# Which edits help a small binder hold a Rap1a immunity protein domain-containing protein?

The target is a Rap1a immunity protein domain-containing protein from Alphaproteobacteria.

Target sequence: MIKNYFKFLKILLLAQITVLSGNNLAIAEENTYFLTSKSLLTYCQSNLPAEDGICQGYLAGVTDSVYSGHLSDFISICVPKGITTSELKALFISYATEYPEFFDRAADGLFTDALASKFSC

Starting binder, 74 residues: SLSKEERAKIVAVKLSQDVAREGKVEEFIKLLDRAEKNGKKGVDAIMAFVDKLKLLTPLEKQIYKNNLEEIKNA

This is the structural model for those sequences.
């Protein structure tokens, strides 16, 4: 039902207006994540073994979380089981450099987007 | 797993938050008012609006448009 959905969405939007109007608070985007996409990209593009290790370890960890997590209600991600951390790094570098407007986003969120884009079921 | 209706409601909540983050709530309400009268063409206008949002990733846009396509064809 198109009309019922649009009516529901308008109600949600009106609620957003009241939240924003009362917003002394802060929705200060508290930086509750360890890495922005820019900082992860810096590690992934580094020639220093320690920084490259941070990159590949982070990407492997997010990938494992996708395997173990329950994101299937909204998106299907089918990461190949044989994928290497070098392949993960190449994917993230490509995706992050294409979208510099997202540099301030959490690294794991942007990488999950990249995985979903490349490895859709 | 969630029903199609439950997913659509969750997606609507997320979309409303993203529209608010871009400061376009009043613009979107006016668009919804117009789109409501135009049936399936109205849904297409909402999809075009989603594509114009600047703080969404391509995946987020695709999720929102997939949900709108389901609504259009329901």
């Amino acid at each position: 039902m198109i009309k019922n959905y649009f009516k529901f969405l308008k109600i949600l939007l009106l609620a957003q207006i009241t939240v924003l109007s009362g917003n002394n608070l802060a929705i200060a985007e508290e930086n509750t994540y360890f890495l922005t996409s820019k900082s992860l990209l810096t590690y992934c593009q580094s020639n220093l073994p320690a920084e490259d290790g941070i990159c590949q370890g982070y990407l492997a960890g997010v990938t494992d979380s996708v395997y173990s997590g329950h994101l299937s209600d909204f998106i299907s991600i089918c990461v190949p089981k044989g994928i290497t951390t070098s392949e993960l790094k190449a994917l993230f570098i490509s995706y992050a450099t294409e979208y510099p407007e997202f540099f301030d986003r959490a690294a794991d969120g942007l990488f999950t987007d990249a995985l979903a884009s490349k490895f859709s079921c | 797993s969630l029903s199609k209706e439950e997913r659509a409601k969750i997606v609507a909540v997320k979309l409303s938050q993203d529209v608010a983050r871009e400061g376009k709530v009043e613009e979107f309400i006016k668009l919804l008012d117009r789109a409501e009268k135009n049936g399936k063409k109205g849904v297409d206008a909402i999809m075009a609006f989603v594509d114009k949002l600047k703080l969404l990733t391509p995946l987020e846009k695709q999720i929102y448009k997939n949900n709108l396509e389901e609504i259009k064809n329901a």

The structures and the changes in binding described here are all a computational model's predictions; none of them has been observed in an experiment.

## F28Y

I hope you don't mind my asking, but does F28Y reduce how well the binder is predicted to hold onto the target?

Yes, the predicted hold is reduced, so the starting design remains the baseline. F28 sits on the binder's helix 2, where its ring lies against the target's L9 and L13. The model gives no clear placement for Y28, so its new contacts are unknown. Tyrosine keeps the aromatic ring but adds a polar hydroxyl, which probably fits less well beside two leucines.

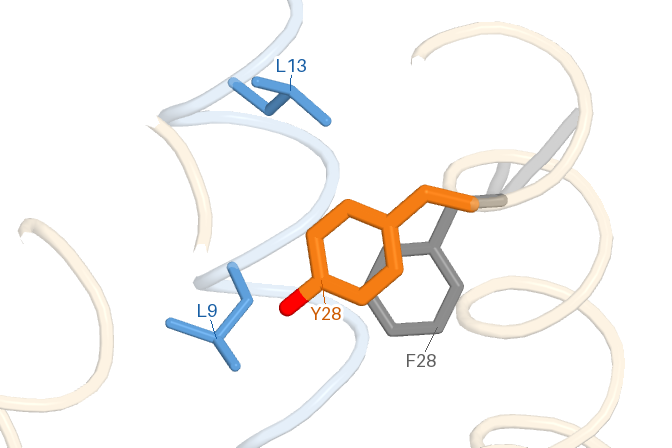
Close-up of F28Y near target residues L9 and L13, with the old side chain gray, the new one orange and the target blue. Each close-up shows one of several predicted models, with close polar atoms joined by dashes; only those that persist from model to model count as bonds in the text.

## K4L + A12L + F28A + L32A

Estimate whether K4L + A12L + F28A + L32A, made together, improves, impairs or maintains predicted binding.

It likely improves binding, and all four edits carry forward into a new baseline. On helix 1, L12 keeps A12's contacts with the target's Y5 and F8 and adds L9, while L4 only grazes Y5, where K4 had no steady partner. On helix 2, A28 keeps L13 but gives up L9, and A32 keeps L9 and K10 but gives up F6. Two hydrogen bonds to Y5, from A8's backbone and from N67, also disappear. The larger hydrophobic side chain at 12 may make up for the smaller ones at 28 and 32, but the candidate doesn't separate the four edits.

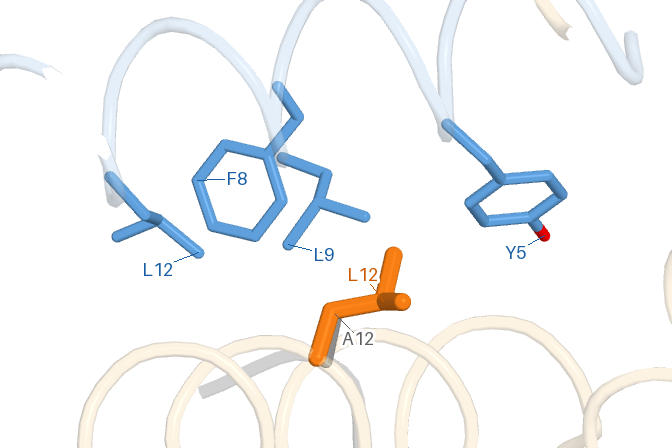
Close-up of A12L, with target residues Y5, F8, L9 and L12 drawn.

## V25E + E36N

Is the V25E + E36N candidate worse at predicted binding than the baseline?

Yes, it is worse, and the baseline stays. Both positions are on helix 2. V25 touches the target's L13 and I17, and E25 keeps only I17. E36 rests against K3 and K7 and forms a salt bridge with K10; N36 loses all three of those contacts, touching F6 instead and hydrogen-bonding to K7's backbone. One likely cost is the charge that E25 brings to a hydrophobic patch, though the loss of the salt bridge could matter as much.

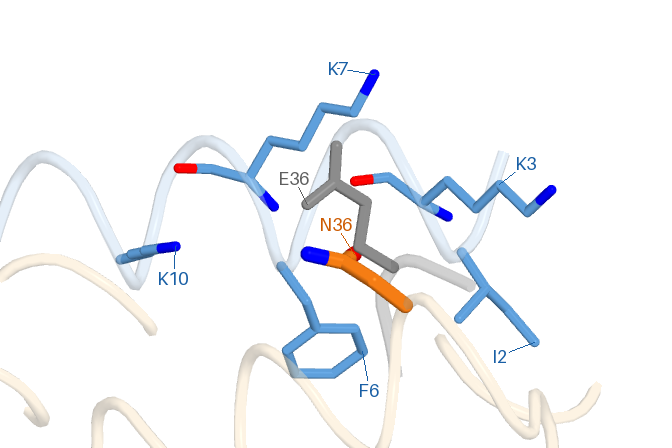
Close-up of E36N, with target residues I2, K3, F6, K7 and K10 drawn.

## Q62R

Might one ask whether Q62R reduces how well the binder is predicted to hold onto the target?

No, the predicted hold becomes much firmer, and R62 joins the baseline. Q62, on helix 4, has no steady contact with the target. R62 lies against I75, and its side chain hydrogen-bonds to the backbone of A116. As the only edit, it earns the credit: a longer, positively charged side chain seems to reach a surface that glutamine leaves unused.

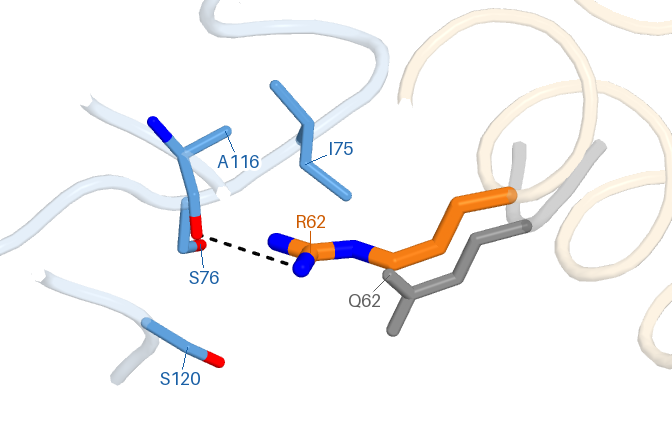
Close-up of Q62R, with target residues I75, S76, A116 and S120 drawn.

## L2T + E36N + L56M + L59I

Estimate whether L2T + E36N + L56M + L59I improves, impairs or maintains predicted binding.

It likely impairs binding, and severely; the baseline is unchanged. In the loop before helix 1, T2 swaps L2's hydrophobic contact with the target's D73 for a hydrogen bond. N36 keeps K3 but loses K7 and the salt bridge with K10. At 56, leucine and methionine alike just brush F102. On helix 4, I59 gains S117 but loses T112 and a backbone hydrogen bond to D113, and R62 loses its bond to A116. Isoleucine's different shape may loosen the fit around 59, but four edits share the blame.

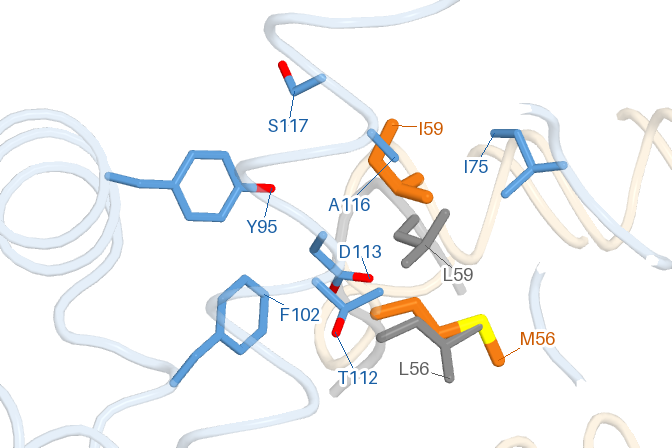
Close-up of L59I and L56M, with target residues I75, Y95, F102, T112, D113, A116 and S117 drawn.

## L4K + A28F + A32L + R62E

Is the L4K + A28F + A32L + R62E candidate worse at predicted binding than the baseline?

Yes, far worse, so none of these edits is kept. The first three restore the starting residues at 4, 28 and 32, while L12 stays. In the baseline, L4 grazes the target's Y5, A28 meets L13, A32 meets L9 and K10, and R62 holds I75 and A116. None of the replacements can be placed with confidence. Reversing the charge at 62 is a plausible cause, but the three restored residues may contribute.

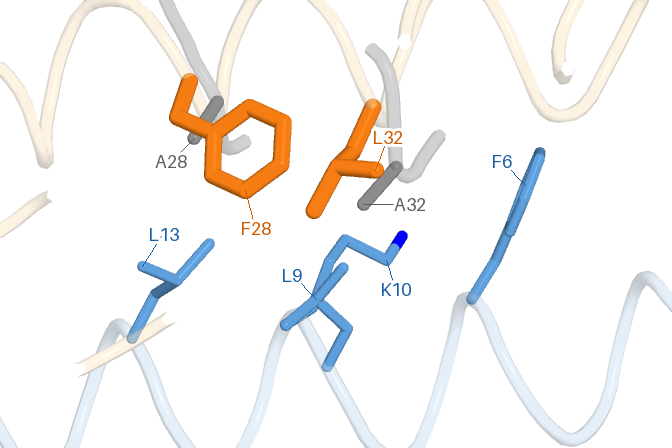
Close-up of A32L and A28F, with target residues F6, L9, K10 and L13 drawn.

## K40Y

If it isn't an imposition to ask, does K40Y reduce how well the binder is predicted to hold onto the target?

No, the predicted hold is essentially unaffected, and the baseline keeps K40. This helix 3 lysine makes only slight contact with the target's I2, and Y40 has no steady contact at all. The position probably lies too far out for its side chain to matter much.

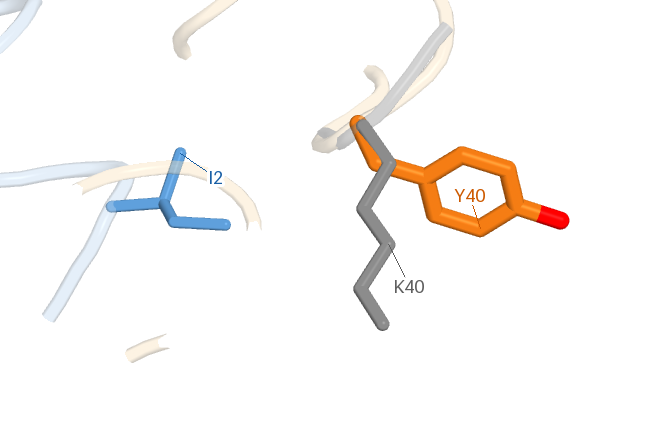
Close-up of K40Y, with target residue I2 drawn.

## A32E + G39A

Estimate whether A32E + G39A improves, impairs or maintains predicted binding.

It likely impairs binding by a wide margin, and the baseline stands. A32, on helix 2, lies against the target's L9 and K10, while G39, on helix 3, only just reaches I2. Neither replacement has a dependable modelled position. A larger, charged side chain at 32 may sit badly beside L9, even with K10 nearby to attract it, but the edit at 39 isn't ruled out.

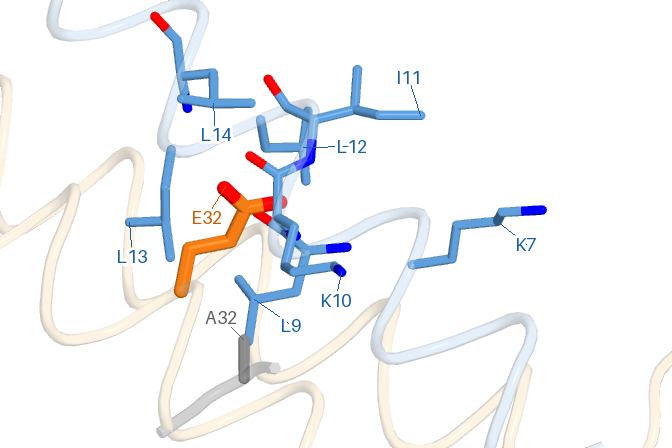
Close-up of A32E, laid onto the earlier design's pose, with target residues K7, L9, K10, I11, L12, L13 and L14 drawn.

## R62K

Is the R62K candidate worse at predicted binding than the baseline?

No, the two are comparable, and R62 stays in the baseline. K62 still lies against the target's I75 but loses the hydrogen bond to A116's backbone. That bond therefore seems dispensable in the model; what arginine and lysine share, length and positive charge, may be what counts.

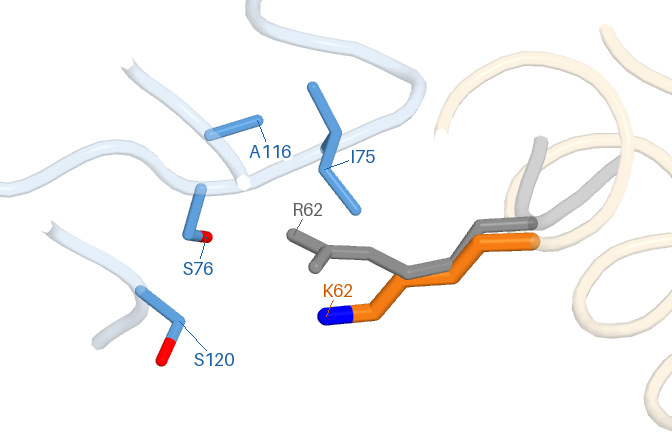
Close-up of R62K, with target residues I75, S76, A116 and S120 drawn.

## A32Q + E60Q

May I ask whether A32Q + E60Q reduces how well the binder is predicted to hold onto the target?

Yes, the predicted hold is greatly reduced, and the baseline stays. A32 touches the target's L9 and K10, and E60, on helix 4, forms a salt bridge with R105. The new contacts can't be read reliably. Glutamine is close to glutamate in size but carries no charge, so losing the attraction to R105 is a likely cost, alongside whatever Q32 does.

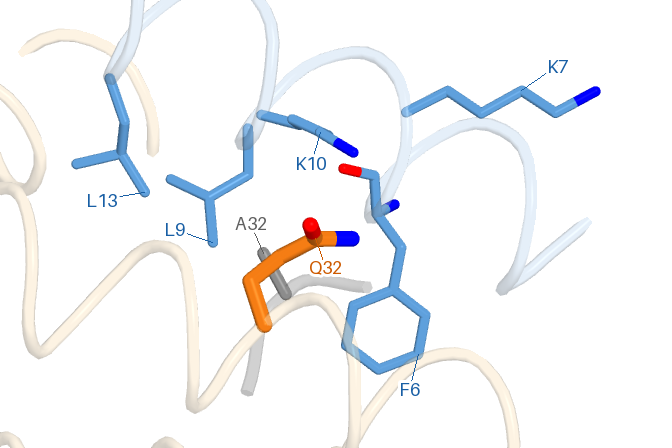
Close-up of A32Q, with target residues F6, K7, L9, K10 and L13 drawn.

## P58V + E60N

Estimate whether P58V + E60N improves, impairs or maintains predicted binding.

It likely impairs binding, again by a large amount, and neither edit is kept. P58, at the start of helix 4, rests against the target's Y99, two residues before E60 and its salt bridge with R105. The model doesn't settle where V58 and N60 go. Asparagine is uncharged, so it can't replace that salt bridge, though the proline's loss may also count.

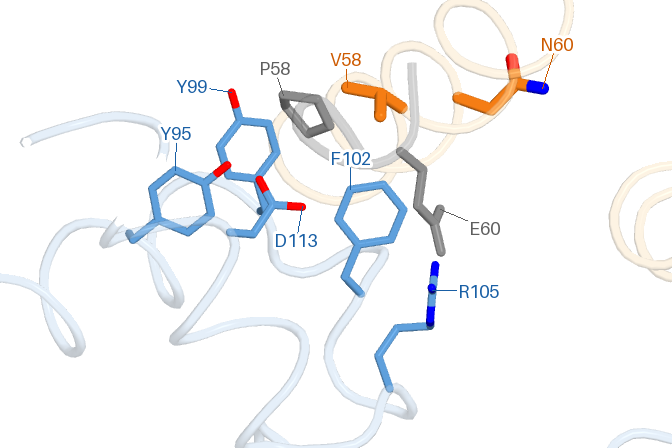
Close-up of P58V and E60N, laid onto the earlier design's pose, with target residues Y95, Y99, F102, R105 and D113 drawn.

## A20G + K72F

Is the A20G + K72F candidate worse at predicted binding than the baseline?

Yes, much worse, and the baseline holds. A20, on helix 1, touches the target's Q16, and K72, near the end of helix 4, has a marginal contact with I2. No trustworthy contacts are available for either replacement. Glycine lacks a side chain and tends to loosen helices, which may explain part of the loss; F72's share is unknown.

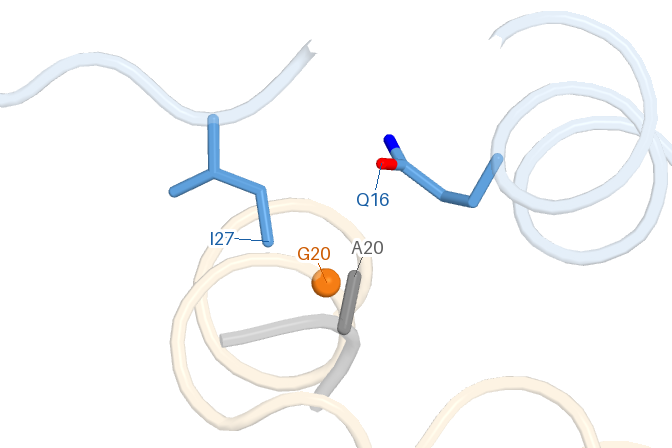
Close-up of A20G, laid onto the earlier design's pose, with target residues Q16 and I27 drawn.

## A8L + A35K

Would you mind saying whether A8L + A35K reduces how well the binder is predicted to hold onto the target?

Yes, the predicted hold drops sharply, and both alanines stay. L8, on helix 1, still meets the target's Y5, and K35, on helix 2, still meets F6. The losses are nearby: A32 no longer touches L9 or K10, and E36 loses its salt bridge with K10. Two larger side chains may shift how the helices settle, but the pair can't be untangled.

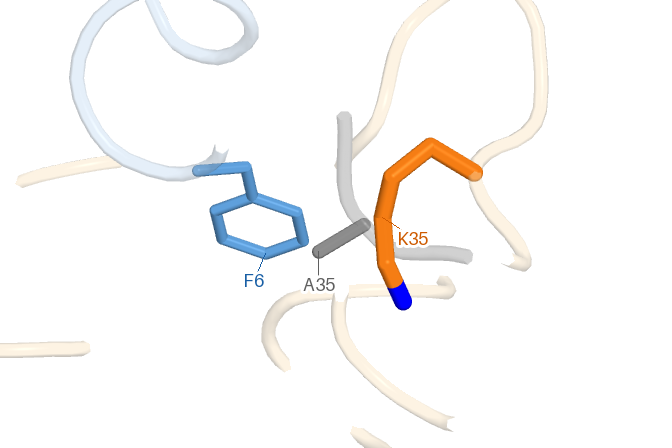
Close-up of A35K, with the old binder laid onto the new pose and target residue F6 drawn.

## I10L + V11I + L12A + A28F

Estimate whether I10L + V11I + L12A + A28F improves, impairs or maintains predicted binding.

It likely impairs binding heavily, so the baseline is unchanged. On helix 1, L10 has a weaker contact with the target's F74 than I10 does, I11 keeps that contact, and A12 loses L9. F28 regains L9 on helix 2, while A32 lets go of it. Shrinking the hydrophobic side chain at 12 is a plausible cost, yet several contacts are gained elsewhere, and they don't explain so large a drop.

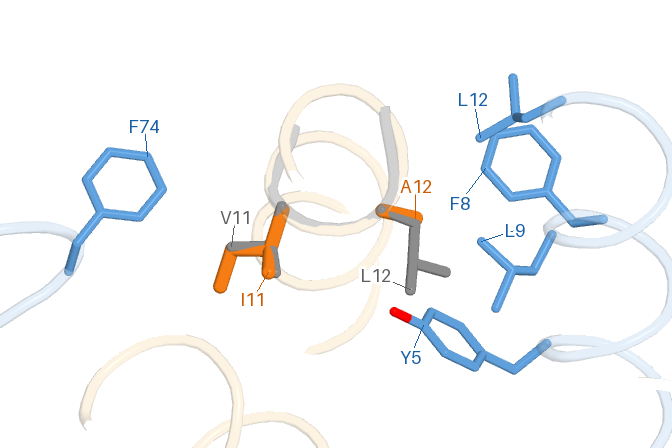
Close-up of L12A and V11I, with target residues Y5, F8, L9, L12 and F74 drawn.

## L12E + E60Y

Is the L12E + E60Y candidate worse at predicted binding than the baseline?

Yes, far worse, and it is set aside. L12 lies among the target's Y5, F8 and L9, and E60 pairs with R105. Where E12 and Y60 end up is unclear. The edits put a charge into a hydrophobic site and remove one from a salt bridge; either could plausibly hurt, and nothing here separates them.

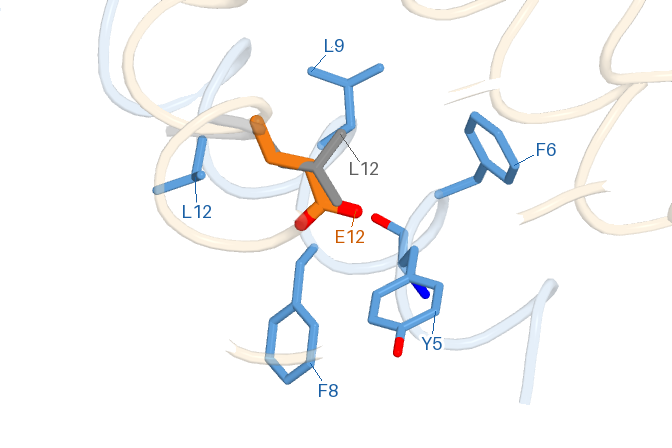
Close-up of L12E, with target residues Y5, F6, F8, L9 and L12 drawn.

## G39M + N67T

Pardon the question, but does G39M + N67T reduce how well the binder is predicted to hold onto the target?

No, the predicted hold becomes firmer, and both edits enter the baseline. G39 only skims the target's I2, whereas M39 lies against F6. Position 67, on helix 4, has no steady contact before or after, and E36 loses K3. Methionine's long hydrophobic side chain probably helps by covering F6, though N67T was not tested alone.

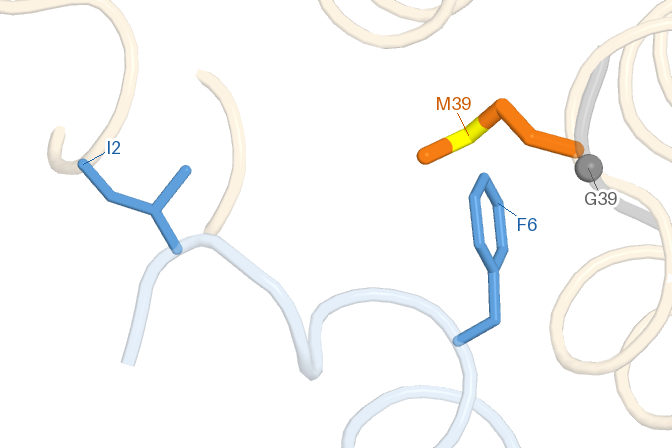
Close-up of G39M, with target residues I2 and F6 drawn.

## The best design overall

Which design finishes ahead? It is this last baseline, predicted to bind far better than the start. It carries K4L, A12L, F28A, L32A, G39M, Q62R and N67T.

Final sequence: SLSLEERAKIVLVKLSQDVAREGKVEEAIKLADRAEKNMKKGVDAIMAFVDKLKLLTPLEKRIYKNTLEEIKNA

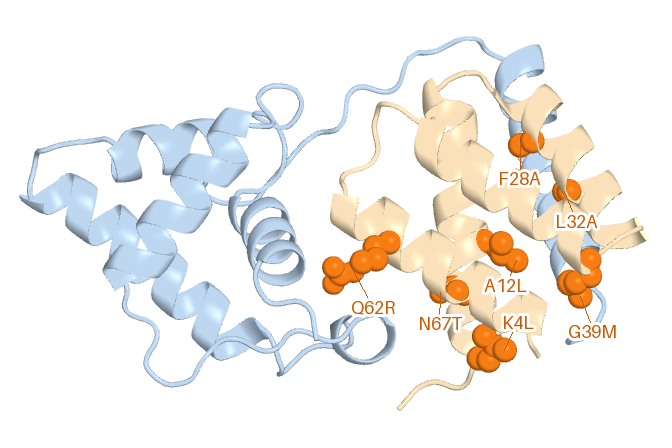
The whole final complex, with the target pale blue, the binder pale orange and the side chains that differ from the start shown as orange spheres.

## What does this target want from a binder?

The predictions favor a hydrophobic face on helices 1 and 2, set against the target's Y5, F8, L9 and L13. Leucine suits position 12, with alanine at 28 and 32; these arrived together, so their separate worth is unproven. Larger or polar residues at 32 always accompany losses, though never alone. Tyrosine at 28 is disfavored even by itself in the starting design.

Around that face, charges matter. The clearest single gain is a long, positive side chain at 62, arginine or lysine, near I75 and A116. An acid at 60 suits R105: glutamine, asparagine and tyrosine there all coincide with large losses, always beside another edit. Glutamate at 36 pairs with K10, and asparagine fares poorly in both combinations that include it.

Methionine at 39 appears useful against F6, and leucine at 59 looks worth keeping near I75 and D113. Position 40 seems free to vary. What to avoid, with the doubt that combined edits leave, is charge at 12 or 25, glycine at 20, and bulkier replacements for the alanines at 8 and 35.